How can a small protein cover a greasy patch while also satisfying the charged and polar groups around its rim? That is the problem posed by this helical surface of the RNA-binding protein KhpA, from unclassified Elusimicrobiota, here paired with a 94-residue minibinder.

Target sequence, possibly a single domain: MKEAMCYLLNNLLEKREQAEIEYEEQGSISRFKIKVDPADRGKIIGKDGKIIRSLRNIFSIVGRKNNKKVFIEIV

Starting binder: QSLKAWKAFYEFLKEAVDAARDEGEISEEAYEKLSNALEAIGGDGGDFEEEYNSLDSDEAREAFLDKYAGRLIKLFLKIDRFLERRERRRRRRQ

The predicted pose of the binder on its target:
């Protein structure tokens, strides 16, 4: 899951070198904390929140297949 | 960026499509469309990697990955569009 998130962000962000992805697994919880340059924040959220919603929906489906509950926080 | 990262995301999308079908979150028709789209991009992985390795410059390889990255990102978003359609149908039935 972390590798897929990294790939996505590298292709969405302009200042990808400024992006920080923290990924932690604790028991049945998988947590992403994503920090990006303020200029790229809109790219992750997307128009009407479409991008962040897609991230949460799809990563949650894959997470459930692996018995994980996925949380994604944009900090 | 790298071929390895591209393949990891490709496999992630395959897992997402399979899981969505298995959970009833997308229709069998949507599953076929998404699976066919993935196959057209990466196939069994050998054709994509062989073409990548046949390129004779770093610029050509980078452009190749960028072209296919766009396709994968579009497909990622398309998966979510099908998920939203299924959820709306389920809500109407309730």
């Amino acid at each position: 899951m972390k590798e897929a998130m990294c790939y996505l962000l590298n292709n969405l962000l302009e200042k990808r070198e400024q992006a920080e992805i923290e990924y932690e697994e604790q028991g049945s919880i998988s947590r992403f904390k994503i920090k990006v340059d303020p200029a790229d924040r809109g790219k992750i959220i997307g128009k009407d929140g479409k991008i962040i919603r897609s991230l949460r929906n799809i990563f949650s489906i894959v997470g459930r297949k692996n018995n994980k509950k996925v949380f994604i926080e944009i900090v | 960026q790298s071929l390895k990262a591209w393949k990891a995301f490709y496999e992630f999308l395959k897992e997402a499509v399979d899981a969505a079908r298995d959970e009833g979150e997308i229709s069998e028709e949507a599953y076929e469309k998404l699976s066919n789209a993935l196959e057209a991009i990466g196939g069994d992985g050998g054709d994509f990697e062989e073409e990548y390795n046949s390129l004779d410059s770093d610029e050509a390889r980078e452009a190749f990955l960028d072209k296919y990255a766009g396709r994968l990102i579009k497909l990622f978003l398309k998966i979510d569009r099908f998920l939203e359609r299924r959820e709306r149908r389920r809500r109407r039935r309730q």

All structures and binding effects are computed, not measured, and may be mistaken. A letter with a number, such as Y7, always means a target residue, while binder residues go by position. Each candidate is made from and compared with the template, the best design so far, and its mutations carry forward only if it improves on that template.

What happens with F to Y at position 9 and A to L at position 20? In the binder's first helix, the phenylalanine rests against A4, Y7 and L8, and the alanine against I61.

Prediction: Binding is expected to be weaker. Both new residues keep the same partners, but position 76 loses F59. The added hydroxyl or the larger leucine may disturb the fit.

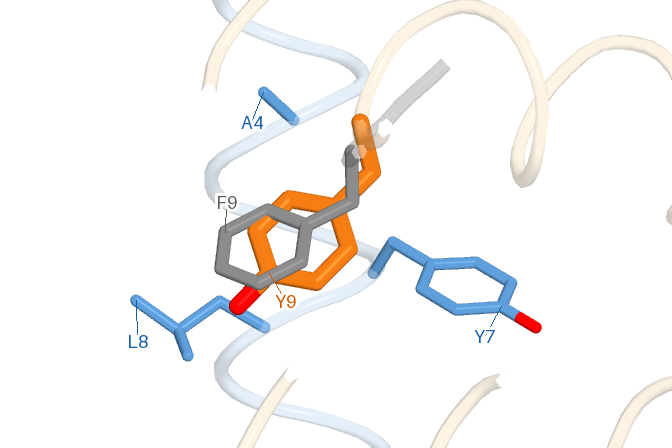
F to Y at position 9, with the old side chain gray, the new one orange and target A4, Y7 and L8 blue. Each close-up shows one of several predicted models, with close polar atoms joined by dashes; some don't hold up in repeat predictions, and the text doesn't count them.

How about Q to L at position 1 with F to N at position 9? The terminal glutamine only grazes Y7, while the ring lies on A4, Y7 and L8.

Prediction: The pair is predicted to be strongly deleterious. Leucine settles on Y7, and asparagine hydrogen bonds to the A4 backbone while touching Y7 and L8. These contacts probably cannot repay the loss of a large nonpolar ring.

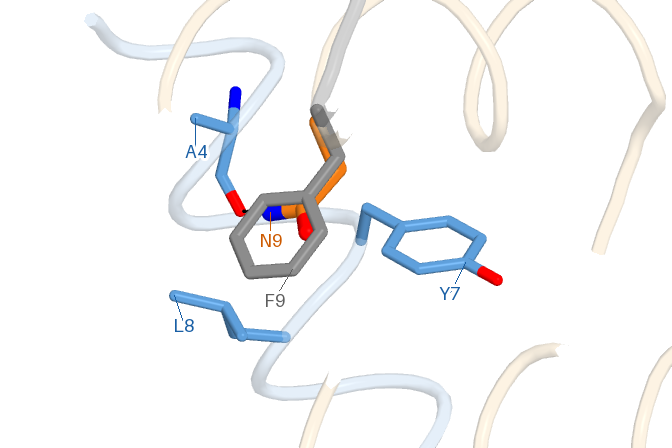
F to N at position 9, beside target A4, Y7 and L8.

What if F to Y at position 9, over A4, Y7 and L8, comes with A to L at position 69? This alanine, in the fourth helix, brushes Y7 and N11.

Prediction: Computed affinity is lower. Tyrosine keeps the ring's partners and leucine engages Y7 and N11, but position 73 loses L8 and N11, and position 76 loses F59. The leucine may gain its contacts at its neighbours' expense.

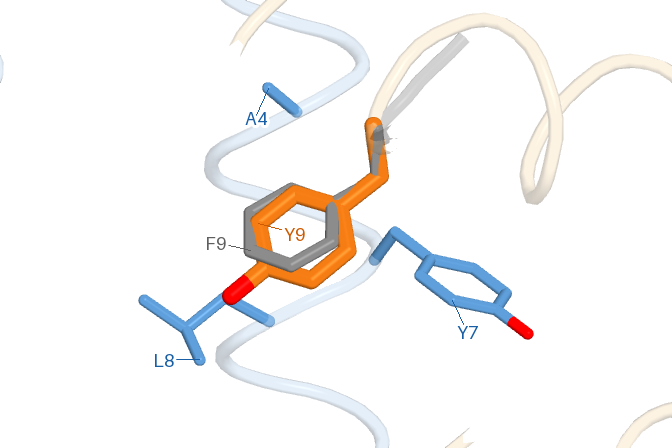
F to Y at position 9, facing target A4, Y7 and L8.

What follows from F to H at position 76 and L to A at position 77? Here the fourth helix sets its phenylalanine among L8, S54, L55, I58 and F59, and its leucine on I51.

Prediction: These mutations are predicted to diminish binding. Histidine reaches only L8 and I58, and alanine has no lasting contact. Smaller or more polar side chains probably leave the hydrophobic centre poorly covered.

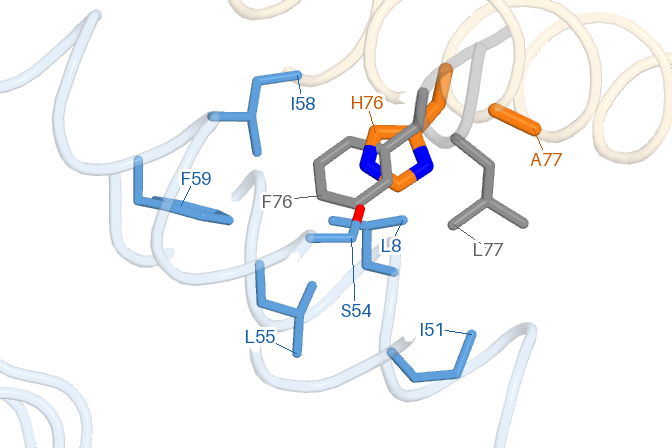
F to H at position 76 and L to A at position 77, with target L8, I51, L55, I58 and F59.

How does the binder fare with F to T at position 9 and E to L at position 15? The ring meets A4, Y7 and L8; the glutamate, further along that helix, lies against V62 and K65 and hydrogen bonds to N66.

Prediction: Modelled binding is weaker. Threonine retains the ring's partners, but leucine merely skims V62. Less nonpolar surface at position 9 and the missing N66 bond could both contribute.

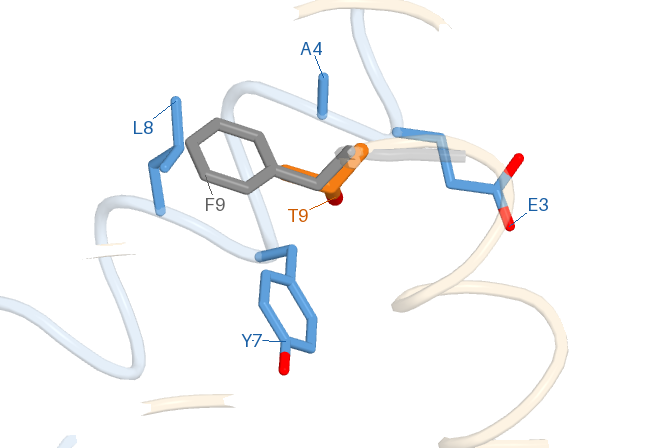
F to T at position 9, near target E3, A4, Y7 and L8.

What about F to Y at position 9, against A4, Y7 and L8, together with L to I at position 77, against I51?

Prediction: The predicted affinity is lower. All partners stay the same, so the contacts do not explain it. Burying a hydroxyl can be costly, and isoleucine suits helices less well than leucine, but neither effect is isolated here.

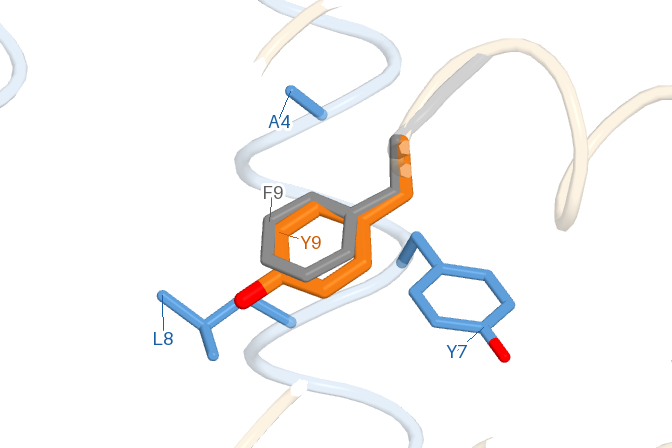
Target A4, Y7 and L8 around F to Y at position 9.

What comes of F to L at position 76 and L to F at position 77? The template's ring touches L8, S54, L55, I58 and F59, and its leucine touches I51.

Prediction: The swap is predicted to be neutral, and the template stays. The new leucine holds L8, L55 and I58, while the relocated ring covers I51, S54 and L55. One position may make up for what its neighbour gives away.

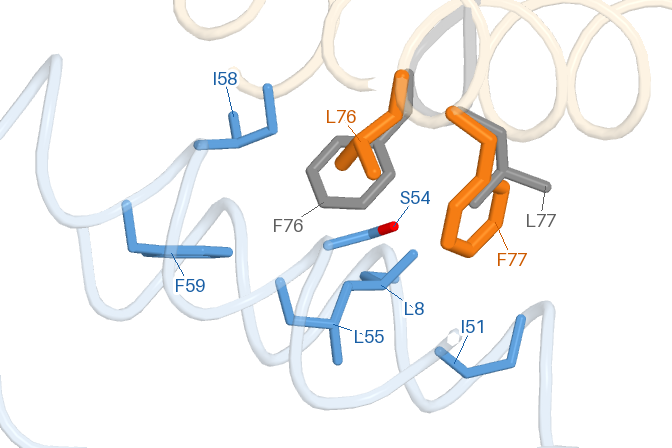
F to L at position 76 and L to F at position 77, with target L8, I51, S54, L55 and I58.

How do A to L at position 69 and L to I at position 77 combine? The alanine lightly touches Y7 and N11, and the leucine sits on I51.

Prediction: Together they are predicted to be deleterious. Position 69 presses on Y7 and N11, but isoleucine only grazes I51 and S54. Positions 73 and 76 shed the same contacts as in the earlier candidate with leucine at 69, which suggests crowding.

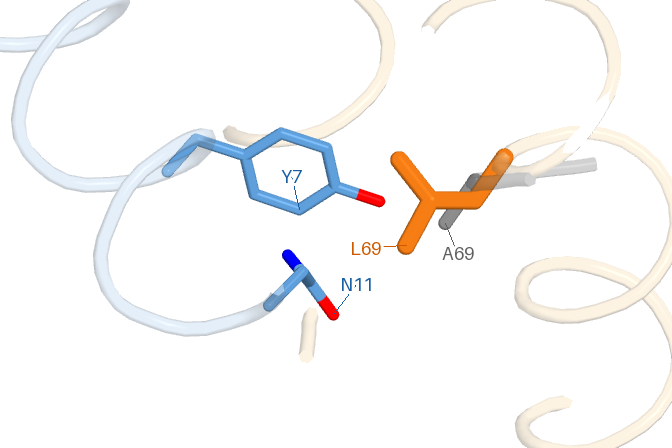
A to L at position 69, beside target Y7 and N11.

What is the effect of F to V at both positions 9 and 76? The rings share L8, with the first also on A4 and Y7 and the second on S54, L55, I58 and F59.

Prediction: Weaker binding is expected. Position 9 keeps its partners, but position 76 loses L55 and F59. Valine, though hydrophobic, seems too short to fill the same space.

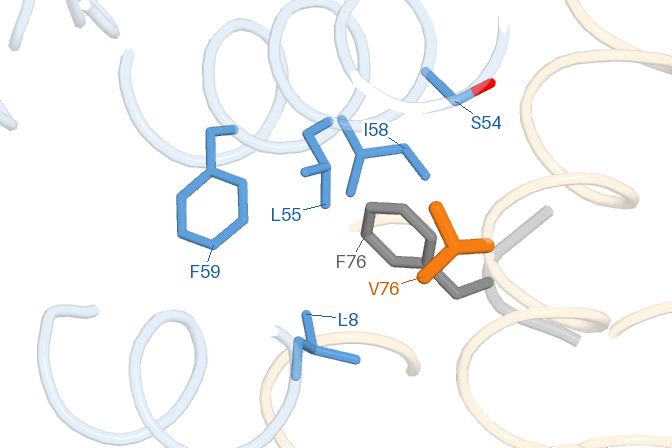
F to V at position 76, among target L8, S54, L55, I58 and F59.

What if the mutations are Q to W at position 1 and F to W at position 12? The glutamine skims Y7, and the phenylalanine extends from the first helix to A4, I58, F59 and V62.

Prediction: Computed affinity drops. The terminal tryptophan covers Y7, N10 and N11 and the other keeps the old ring's partners, yet position 6 loses Y7 and position 15 slips off V62 and K65. The larger rings may displace their neighbours.

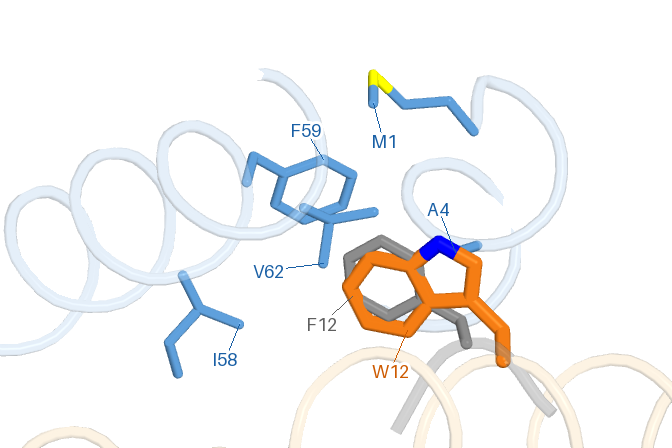
F to W at position 12, with target M1, A4, I58, F59 and V62.

How about F to M at position 76 with D to H at position 80, a helical turn away? The ring spans L8, S54, L55, I58 and F59, and the aspartate hydrogen bonds to S54 and N57.

Prediction: This combination is predicted to diminish binding. Methionine retains only L8 and L55. Histidine leans on R53 and S54 and bonds to N57, but no longer to S54. Either the thinner packing or the lost bond could be responsible.

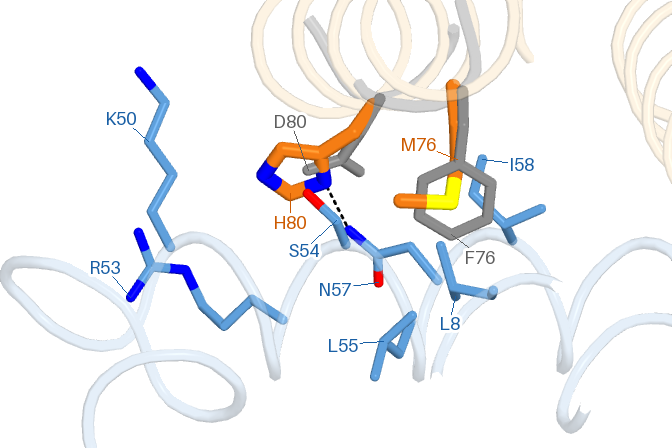
F to M at position 76 and D to H at position 80, with target L8, R53, S54, L55 and N57.

What results from Q to W at position 1 and E to W at position 23? The glutamine hardly reaches Y7, while the glutamate, late in the first helix, forms a salt bridge with R64.

Prediction: Modelled affinity is lower. One tryptophan lies on Y7 and N10, the other on R64, whose salt bridge passes to position 25. Large rings at the rim may stay too exposed to repay the polar groups they replace.

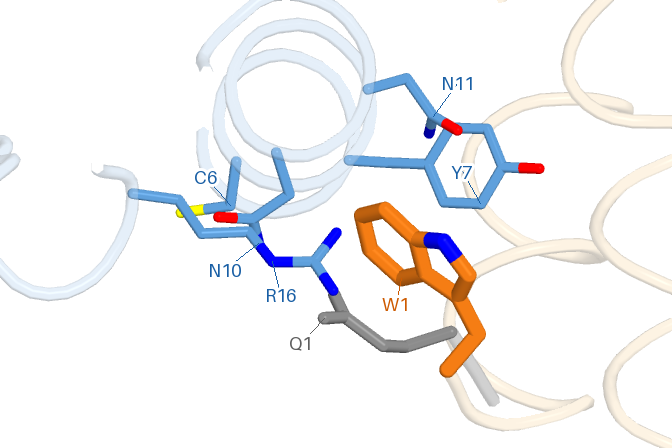
Q to W at position 1, near target Y7, N10 and N11.

What do I to G at position 73 and L to F at position 83 bring? Both are in the fourth helix, the isoleucine against L8 and N11 and the leucine against I61.

Prediction: They are predicted to be deleterious. Phenylalanine touches N57 and I61, but glycine makes no stable contact. Removing the side chain probably leaves a gap and may loosen the helix.

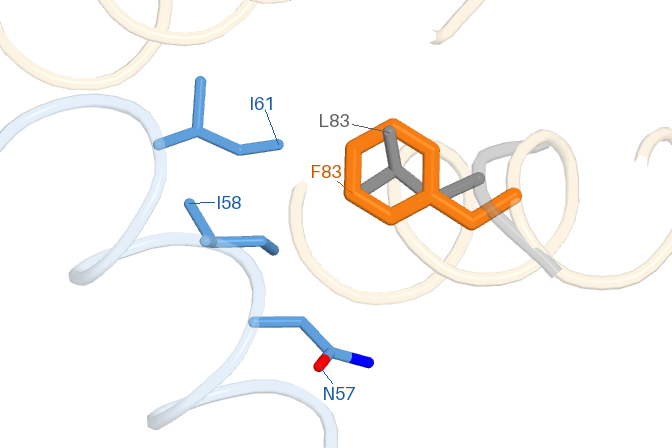
L to F at position 83, beside target N57, I58 and I61.

What happens with E to Q at position 23 and D to N at position 80? The glutamate pairs with the charge of R64, and the aspartate hydrogen bonds to S54 and N57.

Prediction: The pair is predicted to boost binding, and this candidate becomes the template. Glutamine hydrogen bonds to R64 and the I61 backbone, asparagine preserves the aspartate's bonds, and the glutamate at position 25 gains I61 and a salt bridge to R64. Amides can donate as well as accept hydrogen bonds, which may suit this rim, though neither mutation can be credited alone.

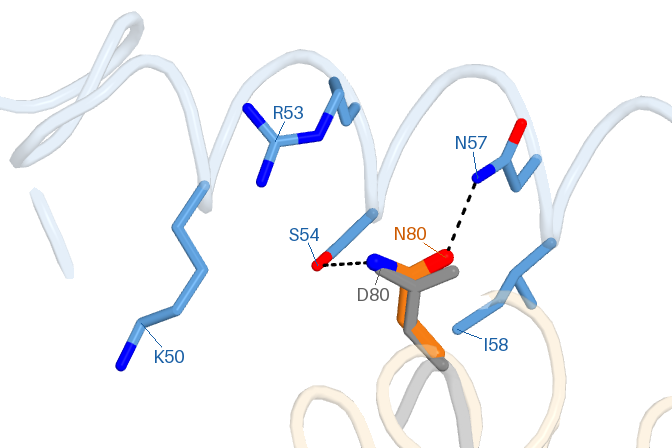
D to N at position 80, with target K50, R53, S54 and N57.

How does this template respond to F to L at position 12 and E to L at position 25? The ring contacts A4, I58, F59 and V62; the glutamate, in a loop, touches I61 and pairs with R64.

Prediction: Predicted binding is weaker. Position 12 loses I58, position 25 keeps only I61, and positions 73 and 76 lose Y7 and F59 respectively. Looser central packing is a plausible cause, perhaps alongside the missing salt bridge.

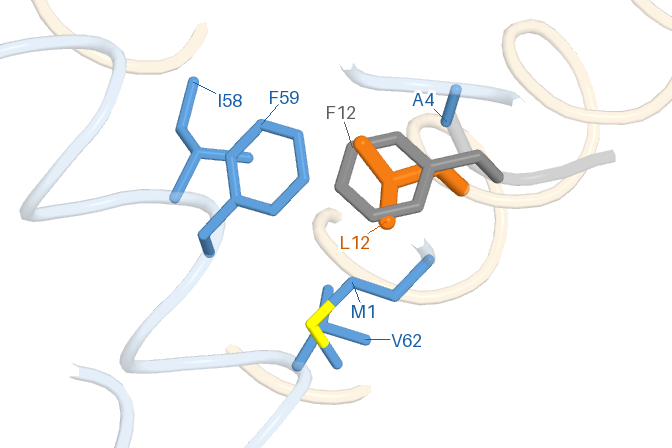
F to L at position 12, among target A4, I58, F59 and V62.

What about W to L at position 6 and L to I at position 83? The tryptophan, early in the first helix, rests on Y7, and the leucine now meets N57 and I61.

Prediction: These mutations are predicted to be beneficial, and both join the template. Leucine still contacts Y7, while isoleucine touches only I61. With no partner gained, the contacts leave the improvement unexplained.

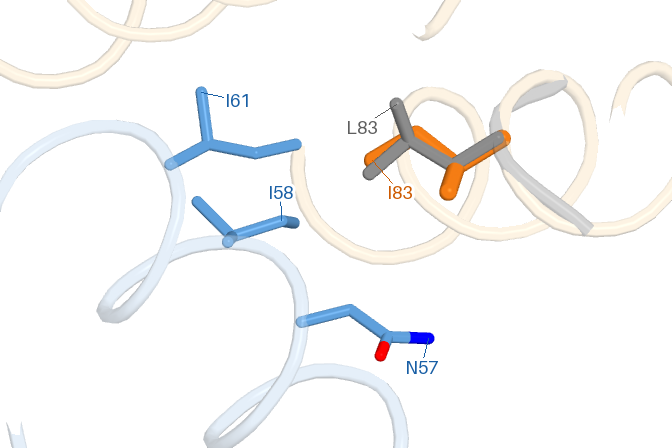
L to I at position 83, near target N57, I58 and I61.

What follows from L to F at position 6 and F to L at position 76? The leucine lies on Y7, and the ring on L8, S54, L55, I58 and F59.

Prediction: Lower affinity is expected. Position 6 keeps Y7, but position 76 holds only L8 and I58, and position 73 loses Y7 and L8. Unlike the earlier swap, this candidate has no ring at position 77 that might compensate.

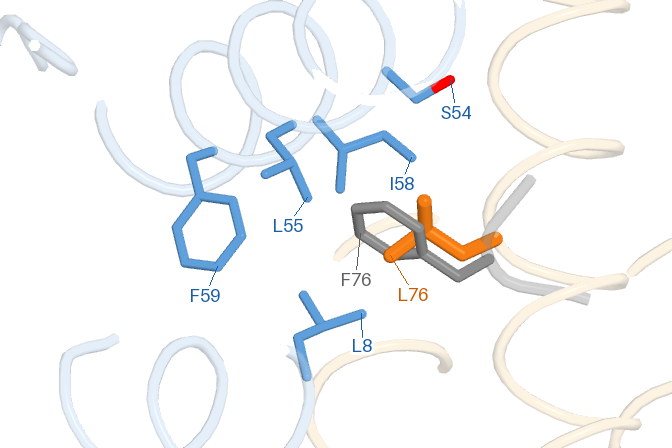
F to L at position 76, with target L8, S54, L55, I58 and F59.

How do K to I at position 14 and N to D at position 36 play out? These residues, in the first and second helices, have no persistent contact with the target.

Prediction: Computed affinity is essentially unchanged, so neither is kept. The replacements also stay clear of the target, which probably explains the indifference.

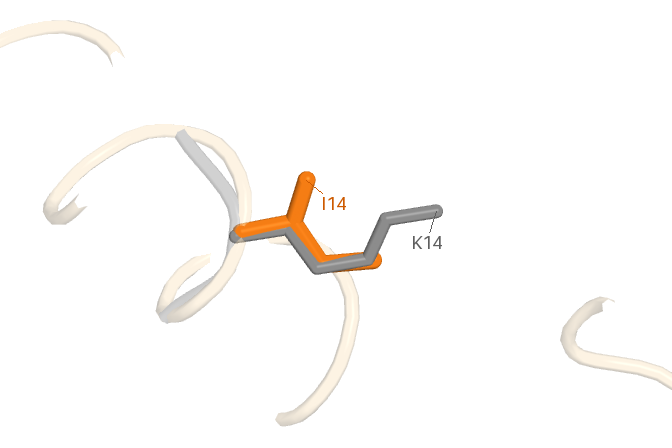
K to I at position 14, with no target residue near enough to show.

What comes of E to R at position 25 and L to S at position 72? The glutamate touches I61 and pairs with R64, while the leucine, in the fourth helix, brushes Y7.

Prediction: The pair is predicted to be neutral, and the template stands. Arginine keeps I61 without the salt bridge, serine has no lasting contact, and position 23 loses its hydrogen bond to R64. These links to R64 may be worth little, perhaps because water competes for them.

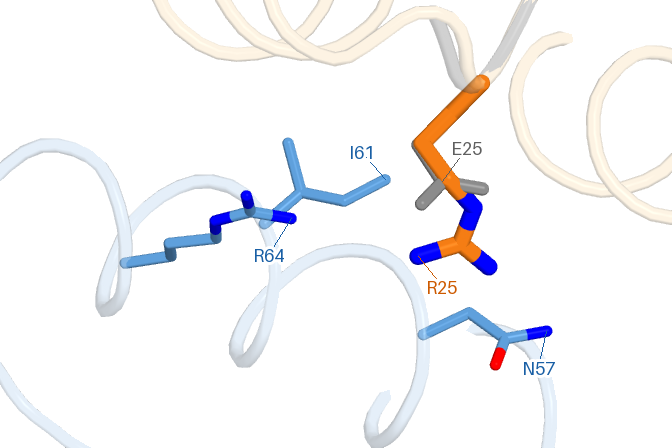
E to R at position 25, beside target N57, I61 and R64.

The best design overall carries W to L at position 6, E to Q at position 23, D to N at position 80 and L to I at position 83. Its predicted binding is much stronger than the starting binder's, and its interface is modelled with confidence.

Final binder: QSLKALKAFYEFLKEAVDAARDQGEISEEAYEKLSNALEAIGGDGGDFEEEYNSLDSDEAREAFLDKYAGRLIKLFLKINRFIERRERRRRRRQ

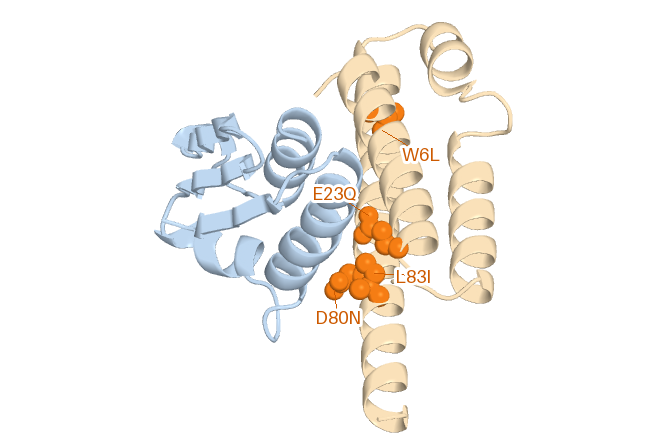
The final complex, with the target pale blue, the binder pale orange and the side chains that differ from the start as orange spheres.

So what does this target want? The predictions favor a hydrophobic centre with phenylalanines at positions 9, 12 and 76, covering A4, Y7, L8, L55, I58, F59 and V62, supported by isoleucine at 73 and leucine at 77. Every candidate that replaces one of these rings has lower predicted affinity, except the one that moves a ring from 76 to 77. Beside this centre, they favor modest aliphatic side chains: leucine at 6 and alanine at 69 against Y7, and isoleucine at 83 against I61.

At the rim, the predictions favor hydrogen bonding, with glutamine at 23 for the I61 backbone, asparagine at 80 for S54 and N57, and glutamate at 15 for N66. Glutamate at 84 pairs with R53, though it is never varied. They disfavor small or polar replacements in the centre, extra bulk at 69, and tryptophan at 1, 12 or 23, even when new contacts appear. Because the mutations all come in pairs, each preference at a single position remains an inference.